# Substitutions in a nanobody against an Aeromonas Gfo/Idh/MocA family protein

The target was a Gfo/Idh/MocA family protein from Aeromonas, possibly a single domain of it.

Target sequence: MQQRSSDQPLRWGIAGAGAIARRFCQDVNGHASDSRVVAIAARDQARAQDFADEQGLPHAHGSYQALAESPEVEAVYVAVIHPEHAALIELMLLAGKHVLVEKPAVTRVVDWDRLV

Starting nanobody, numbered sequentially along the chain: EVQLVESGGGLVQAGGFLRLSCELRGSISSTDAIAWFRQAPGKEREFVAGMRSSPHYAEFVKGRFTISRDNAKSTVYLQMSSLKPEDTAIYFCARLELREGLLLRLIPSYWGRGTQVTVSS

Co-folded model of the target and the binder:
Amino acid sequence: MQQRSSDQPLRWGIAGAGAIARRFCQDVNGHASDSRVVAIAARDQARAQDFADEQGLPHAHGSYQALAESPEVEAVYVAVIHPEHAALIELMLLAGKHVLVEKPAVTRVVDWDRLV
Amino acid sequence: EVQLVESGGGLVQAGGFLRLSCELRGSISSTDAIAWFRQAPGKEREFVAGMRSSPHYAEFVKGRFTISRDNAKSTVYLQMSSLKPEDTAIYFCARLELREGLLLRLIPSYWGRGTQVTVSS
């Protein structure tokens, strides 16, 4: 169970090392805000590390499980393609993370009964 | 009303095993997320394991404990093995509730009364 001070920037991790993830990093880390991206996960350590090097992130994980277990991460942006979407949301929620899914105007509804 | 009833705690030697049960009663769905927490004296409650459709474990117990669910019996189990004195605690089961907003979060909404696990050296 993680504790968080509201005075410090929310620490984000990203699940999925693609174009959507790059845009999210640029949007969040591009200004002084109450959030920063600190971690990236992909299915492959080398892919995650390449993304982290490119975006200047301190942490790269070769699995989504490792991201879920990271004490550096308070919130997760799920940036993977639809087939893995529900399983990753459940994983991150059970790991105690705040989870961001697709923007409300497009795919905002997450029905708990349908995550299985 | 929601009711969670833990059982299976007790005294066991280090290296031993126990099986905890959490019986789910009342208005609680078989699809609810259920988790085990523990609280050692003088410490805050900490997550041990949880599941809805798939299990998730805290790093400190991974490989030694297994969470499982029997929907026909409305029961969630925690199979504990290779127990250490550091595992001594009151173990609680809880229903986790999905909180929706801009961000999603699971938070405990209902707790059982707990069952004592004591591991002797």

Nothing here was measured in an experiment; all structures and effects on binding are computational predictions.

## 1. L98I

I'd call L98I a predicted loser for binding the target. In the binder's CDR3, L98 had rested against target L93 and W112. Isoleucine kept both and reached V110 and L115, while binder R52 gained a salt bridge to target E90 but lost its hydrogen bond to the W112 backbone. Extra contacts did not mean a better fit, and the starting nanobody remained the working design.

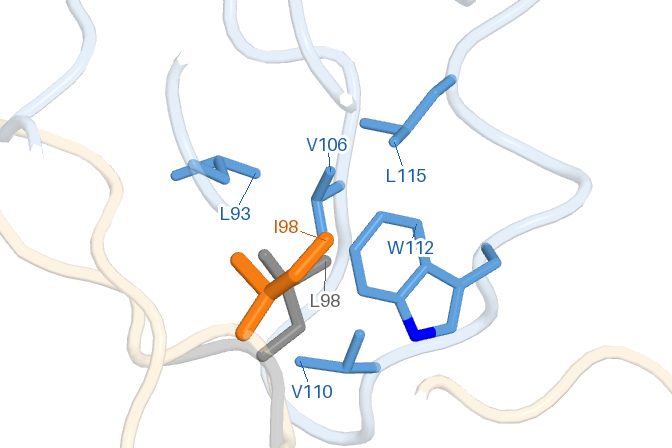
L98I near target L93, V110, W112 and L115, with the old side chain gray, the new one orange and target residues blue. Only one of the repeated predictions is pictured each time, with dashes for its possible hydrogen bonds; a bond that most other predictions lack is treated as absent in the text.

## 2. L103I

With L103I, the binder was predicted to rank far below the working design. CDR3 residue L103 had lain against W12, H98 and L100 on the target's strands, and the mutant could not be placed with confidence. Isoleucine is as large as leucine but branches nearer the backbone, so shape may have mattered here. Leucine stayed.

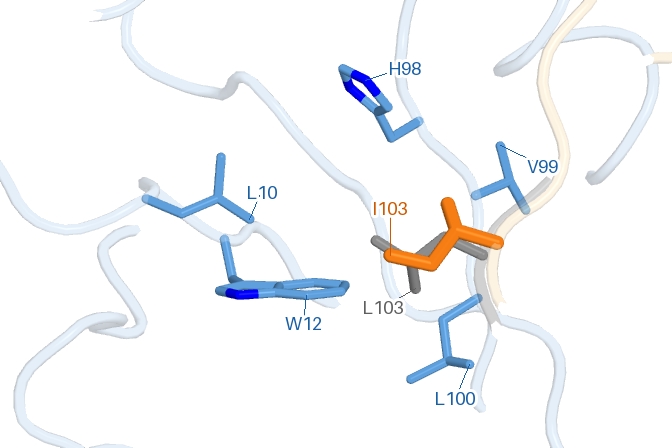
L103I beside target W12, H98, V99 and L100.

## 3. L106Y

Where L106Y was made, the binder's predicted affinity climbed. Leucine at this CDR3 position had touched target L93, L94 and W112; tyrosine kept only the two helical leucines, and the binder shifted. Binder R52 let go of W112, and S53 lost one hydrogen bond to target E90.

An aromatic ring may cover neighboring leucines well, but these losses do not explain the gain. The mutant became the working design.

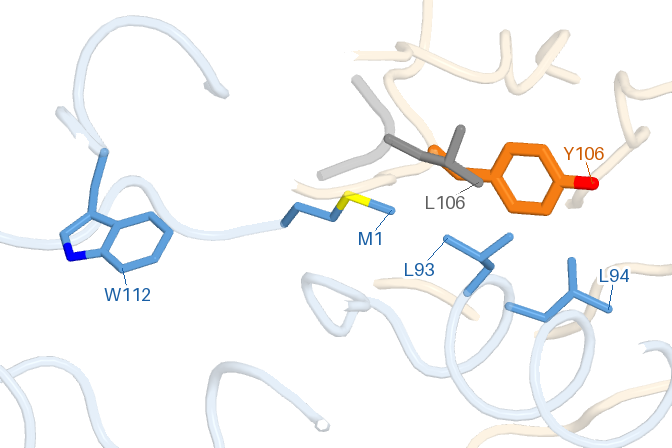
L106Y with target L93, L94 and W112.

## 4. L96V

In the model, L96V rendered the binder far less sticky toward the target. L96, in CDR3, had only grazed target L94, yet valine left no reliable binding arrangement. So faint a contact hardly accounts for this; perhaps the leucine supported the loop's shape. The substitution was dropped.

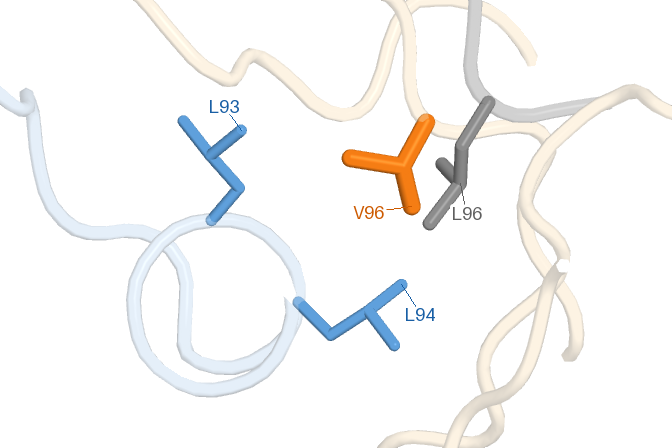
L96V near target L93 and L94.

## 5. S53N/Y106L

The S53N/Y106L mutant was set against the working design, and its predicted binding was inferior. In CDR2, N53 kept the backbone hydrogen bond that serine had made to target E90. Binder L106 still met target L93 and L94 and, as the binder moved, regained W112, as did R52. Binder L104 also picked up target V99.

Losing tyrosine was a plausible cause, given mutant 3, though asparagine may have contributed. Neither substitution was kept.

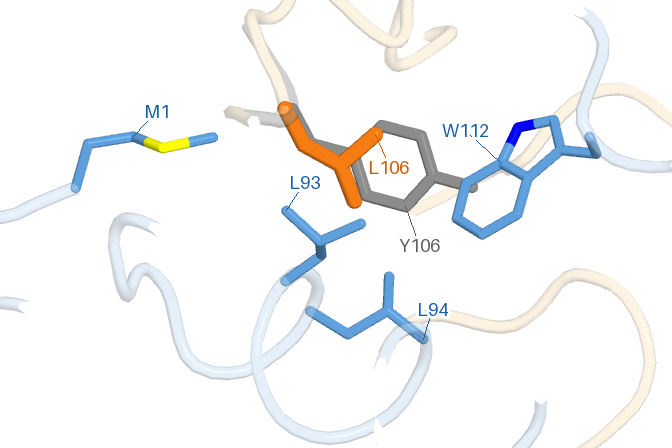
Y106L near target L93, L94 and W112, with the old binder laid onto the new pose.

## 6. L103F

I'd call L103F a heavy loser for predicted binding. In the working design, binder L103 reached target W112 and L115 as well as W12, H98 and L100. Phenylalanine held the three strand residues and added L10, but gave up W112 and L115. A flat, rigid ring apparently suited this spot poorly despite being hydrophobic, and leucine was retained.

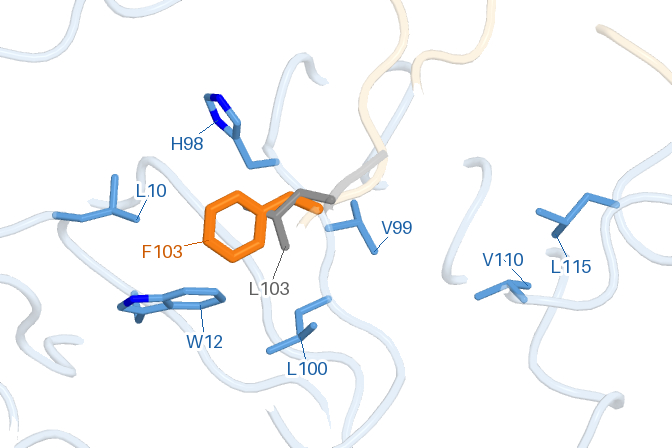
L103F among target L10, W12, H98, L100 and L115.

## 7. L102Y

With L102Y, the binder likely ranked alongside the working design. Both side chains at this CDR3 position merely brushed target L100, although the binder shifted and its R52 came against target W112. So lightly engaged a position seemed to have room for a ring but little use for one. L102 stayed.

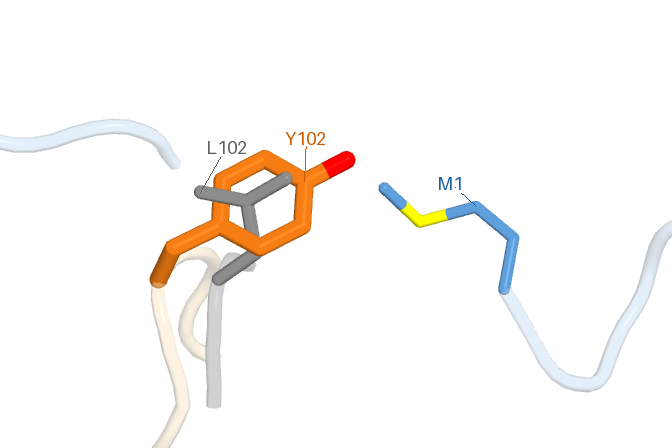
L102Y and target M1, with the old binder laid onto the new pose.

## 8. H56S/L103W

Where H56S/L103W was made, computed affinity fell steeply. CDR2 residue H56 had covered target L91, L94 and A95, while binder L103 had occupied the patch around target W12, H98 and L100. The mutant's position on the target was uncertain. Serine may have left the first surface bare and tryptophan may have crowded the second, but their effects could not be separated. Both were discarded.

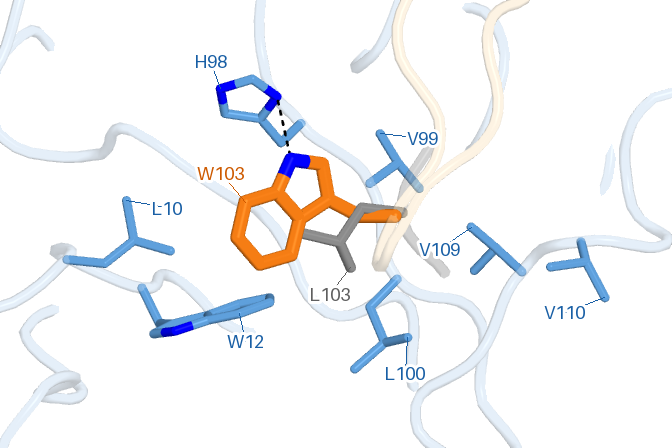
L103W near target L10, W12, H98 and L100.

## 9. I107R

As modelled, I107R left the binder about as sticky toward the target as before. CDR3 residue I107 had skimmed target V116, and arginine skimmed M1 instead. The binder moved, and its L104 lost touch with target V101. A charge was probably tolerated because this position lay at the fringe of the interface. The working design was unchanged.

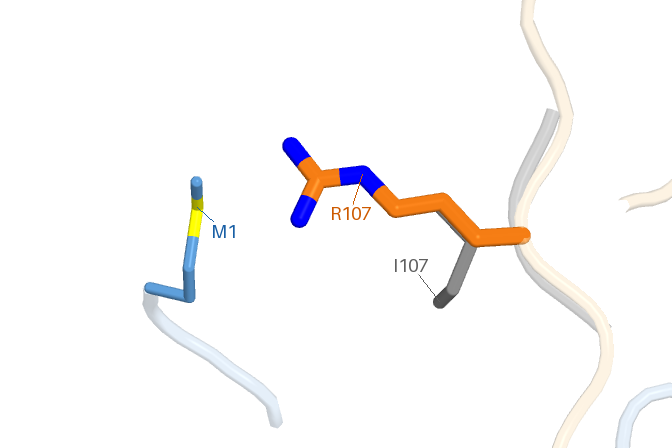
I107R and target M1, with the old binder laid onto the new pose.

## 10. P55T/H56F

The P55T/H56F mutant was compared with the working design, and its predicted binding was superior. In CDR2, P55 had made no lasting contact, and threonine only grazed target L94. F56 kept histidine's contacts with target L91, L94 and A95 and extended to A68 and E69. Binder Y106 now leaned on target E90 and hydrogen-bonded to it, while S53 lost its backbone bond there.

A nonpolar ring plausibly suited these leucines and alanines better than histidine did, though replacing proline could also have freed the loop. Both substitutions were carried forward.

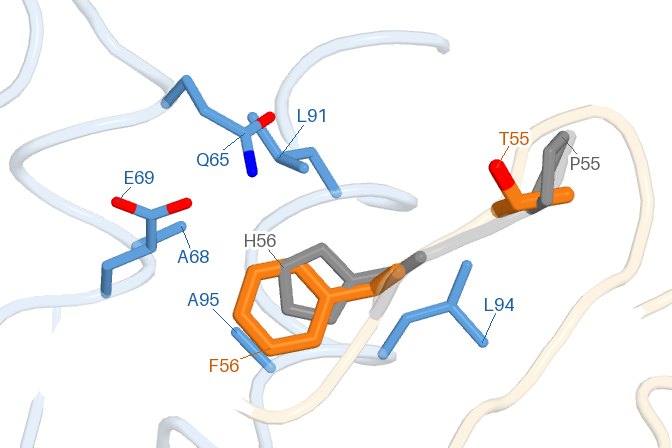
P55T/H56F against target A68, E69, L91, L94 and A95.

## 11. S54T

I'd call S54T neutral for predicted binding. CDR2 residue S54 had lightly touched target E90 and L94, and threonine settled more firmly against E90. Its extra methyl group probably buried too little surface to matter, so serine stayed.

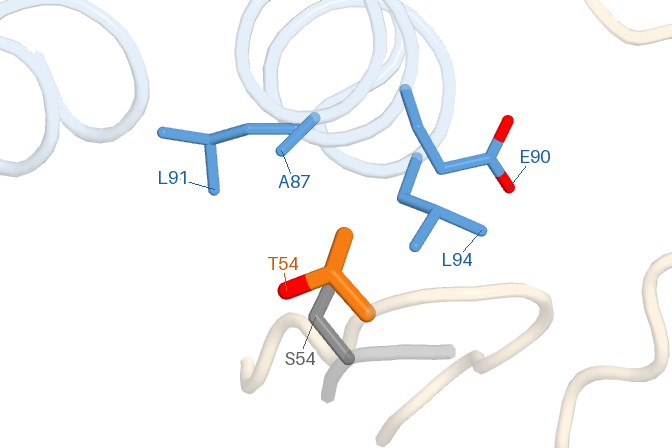
S54T beside target A87, E90, L91 and L94.

## 12. L103G/Y106L

With L103G/Y106L, the binder likely ranked below the working design. Glycine gave up the contacts of binder L103 with target W12, H98 and L100, barely reaching V99. Binder L106 kept target L93 and L94 but exchanged E90, including the hydrogen bond, for W112. In the shifted complex, binder R52 also met W112, the S53 and S54 backbones bonded to E90, and L102 lost target L115.

Either substitution could have hurt, and neither was kept. The drop was milder than with isoleucine or phenylalanine at 103, hinting that an ill-fitting side chain cost more than a missing one.

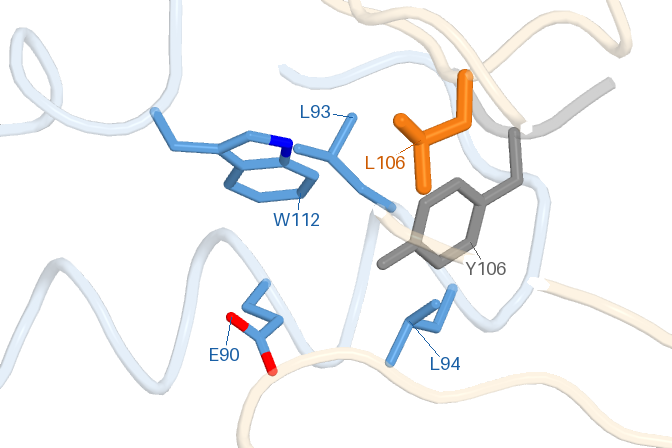
Y106L with target E90, L93, L94 and W112.

## 13. F56T

Where F56T was made, the binder's predicted affinity dropped sharply. Binder T56 still touched target L94 and A95 and formed a hydrogen bond to the L91 backbone, but it lost the ring's packing against A68, E69 and L91. One polar bond apparently could not replace that broad cover. This single substitution showed the value of F56, which was retained.

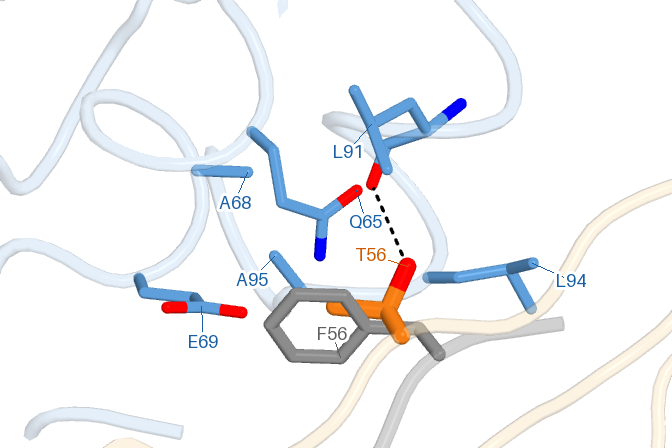
F56T near target A68, E69, L91, L94 and A95.

## 14. E100R

In the prediction, E100R rendered the binder stickier toward the target. Neither glutamate nor arginine at this CDR3 position made a persistent contact, so the contacts offer no explanation. Reversing the charge might have altered longer-range electrostatics or the loop's preferred shape. The mutant became the working design.

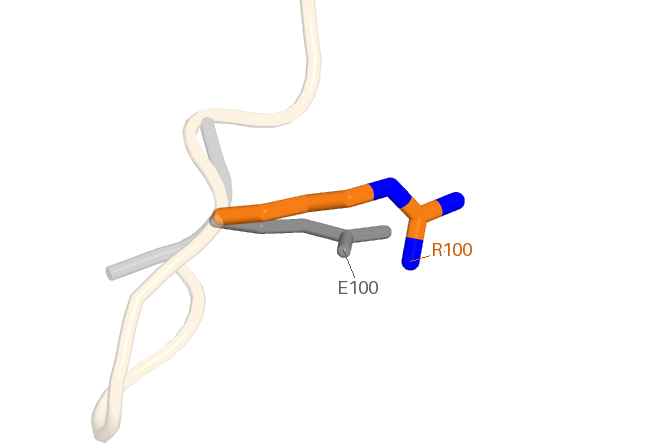
E100R, with no target residue close enough to be drawn.

## 15. T55I

The T55I mutant was set against the working design, and its computed binding was essentially indistinguishable. Threonine and isoleucine at this CDR2 position both just brushed target L91 and L94, while binder S54 moved against target E90. The added hydrophobicity presumably sat too far out to be buried. T55 stayed.

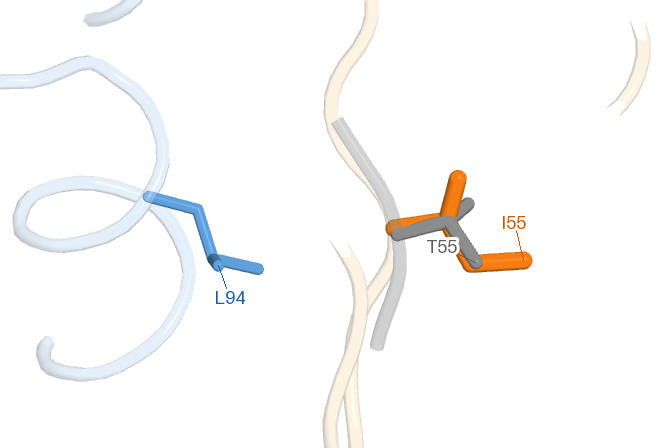
T55I beside target L94.

## 16. S53A

I'd call S53A neutral in its predicted effect on binding. By now binder S53 had only a glancing contact with target E90, as did alanine. Binder Y106 lost its packing against E90 without an evident cost. The serine hydroxyl seemed dispensable at this stage, but the working design was left as it was.

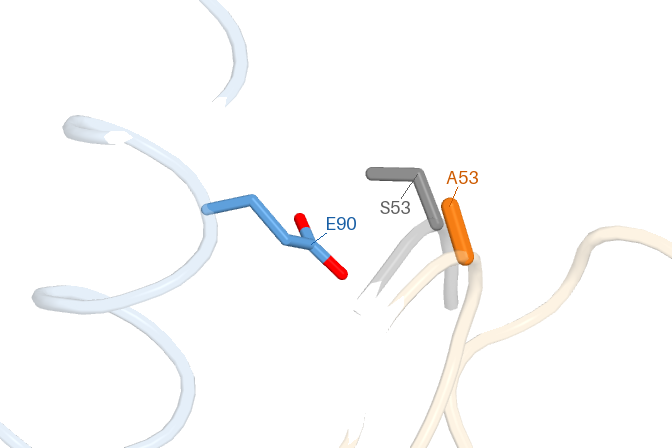
S53A beside target E90.

## 17. R52L/F56I

With R52L/F56I, the binder was expected to rank far below the working design. In CDR2, L52 still touched target E90 but could not form arginine's salt bridge. Binder I56 kept target L91 and L94 and lost A68, E69 and A95. Binder Y106 also came away from E90, which hydrogen-bonded to S53 and the S54 backbone instead.

The lost charge pairing and the reduced cover were both plausible causes, the latter echoing F56T. Neither substitution was adopted.

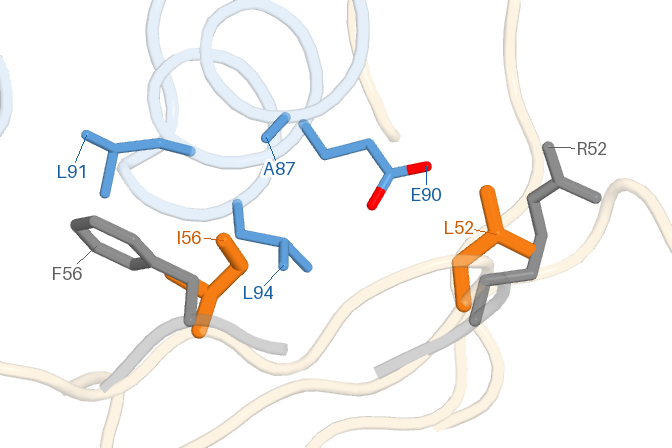
R52L/F56I near target E90, L91 and L94, with the old binder laid onto the new pose.

## 18. Y106M

Where Y106M was made, the binder's modelled affinity slipped. Methionine preserved the contacts with target L93 and L94 but lost tyrosine's packing and hydrogen bond with E90. The binder's S53 and S54 backbones bonded to E90 instead, while its L102 and L103 lost target L115. Like leucine, methionine offered neither a ring nor a hydroxyl, which may explain why both fell short. Tyrosine stayed.

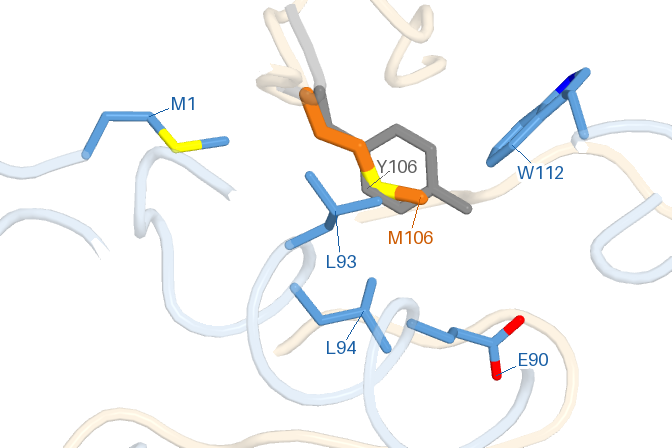
Y106M with target E90, L93, L94 and W112.

## The final design and what the target wanted

The best design was mutant 14, carrying P55T/H56F/E100R/L106Y. Its predicted binding was far better than that of the starting nanobody, and its interface was modelled with confidence.

Final sequence: EVQLVESGGGLVQAGGFLRLSCELRGSISSTDAIAWFRQAPGKEREFVAGMRSSTFYAEFVKGRFTISRDNAKSTVYLQMSSLKPEDTAIYFCARLELRRGLLLRYIPSYWGRGTQVTVSS

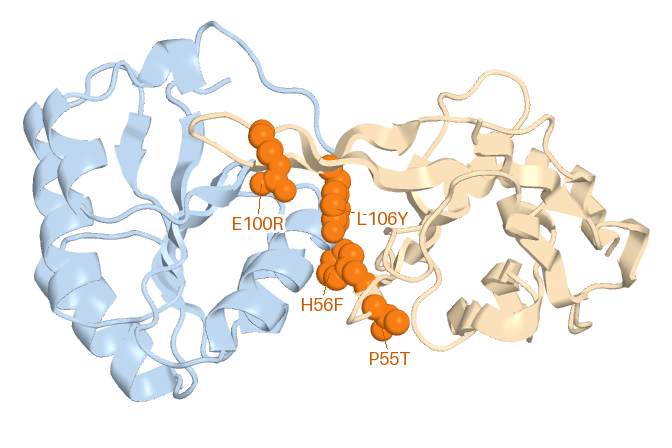
The whole final complex, with the target pale blue, the binder pale orange and the side chains that differ from the start as orange spheres.

On the target's helices, the predictions favored two aromatic binder residues: F56, spread across A68, E69, L91, L94 and A95, and Y106, lying on L93 and L94 while hydrogen-bonding to E90. Binder R52 supplied a salt bridge to the same glutamate, although its contribution was never isolated. Leucine was preferred to isoleucine at binder position 98, against target L93.

On the target's strands, they favored leucine at binder position 103, fitted against W12, H98 and L100 and reaching helical L115. Beside it, binder L104 paired backbone to backbone with target V99, and R105 hydrogen-bonded to target H98; neither was varied. Away from direct contact, arginine was preferred to glutamate at binder position 100, while positions 53, 54, 55, 102 and 107 tolerated the single substitutions tried.

The predictions argued against a small polar residue at binder position 56, leucine or methionine at 106, isoleucine or an aromatic ring at 103, and valine at 96. Overall, they favored nonpolar side chains of a particular shape at each main contact, with polar partners for target E90.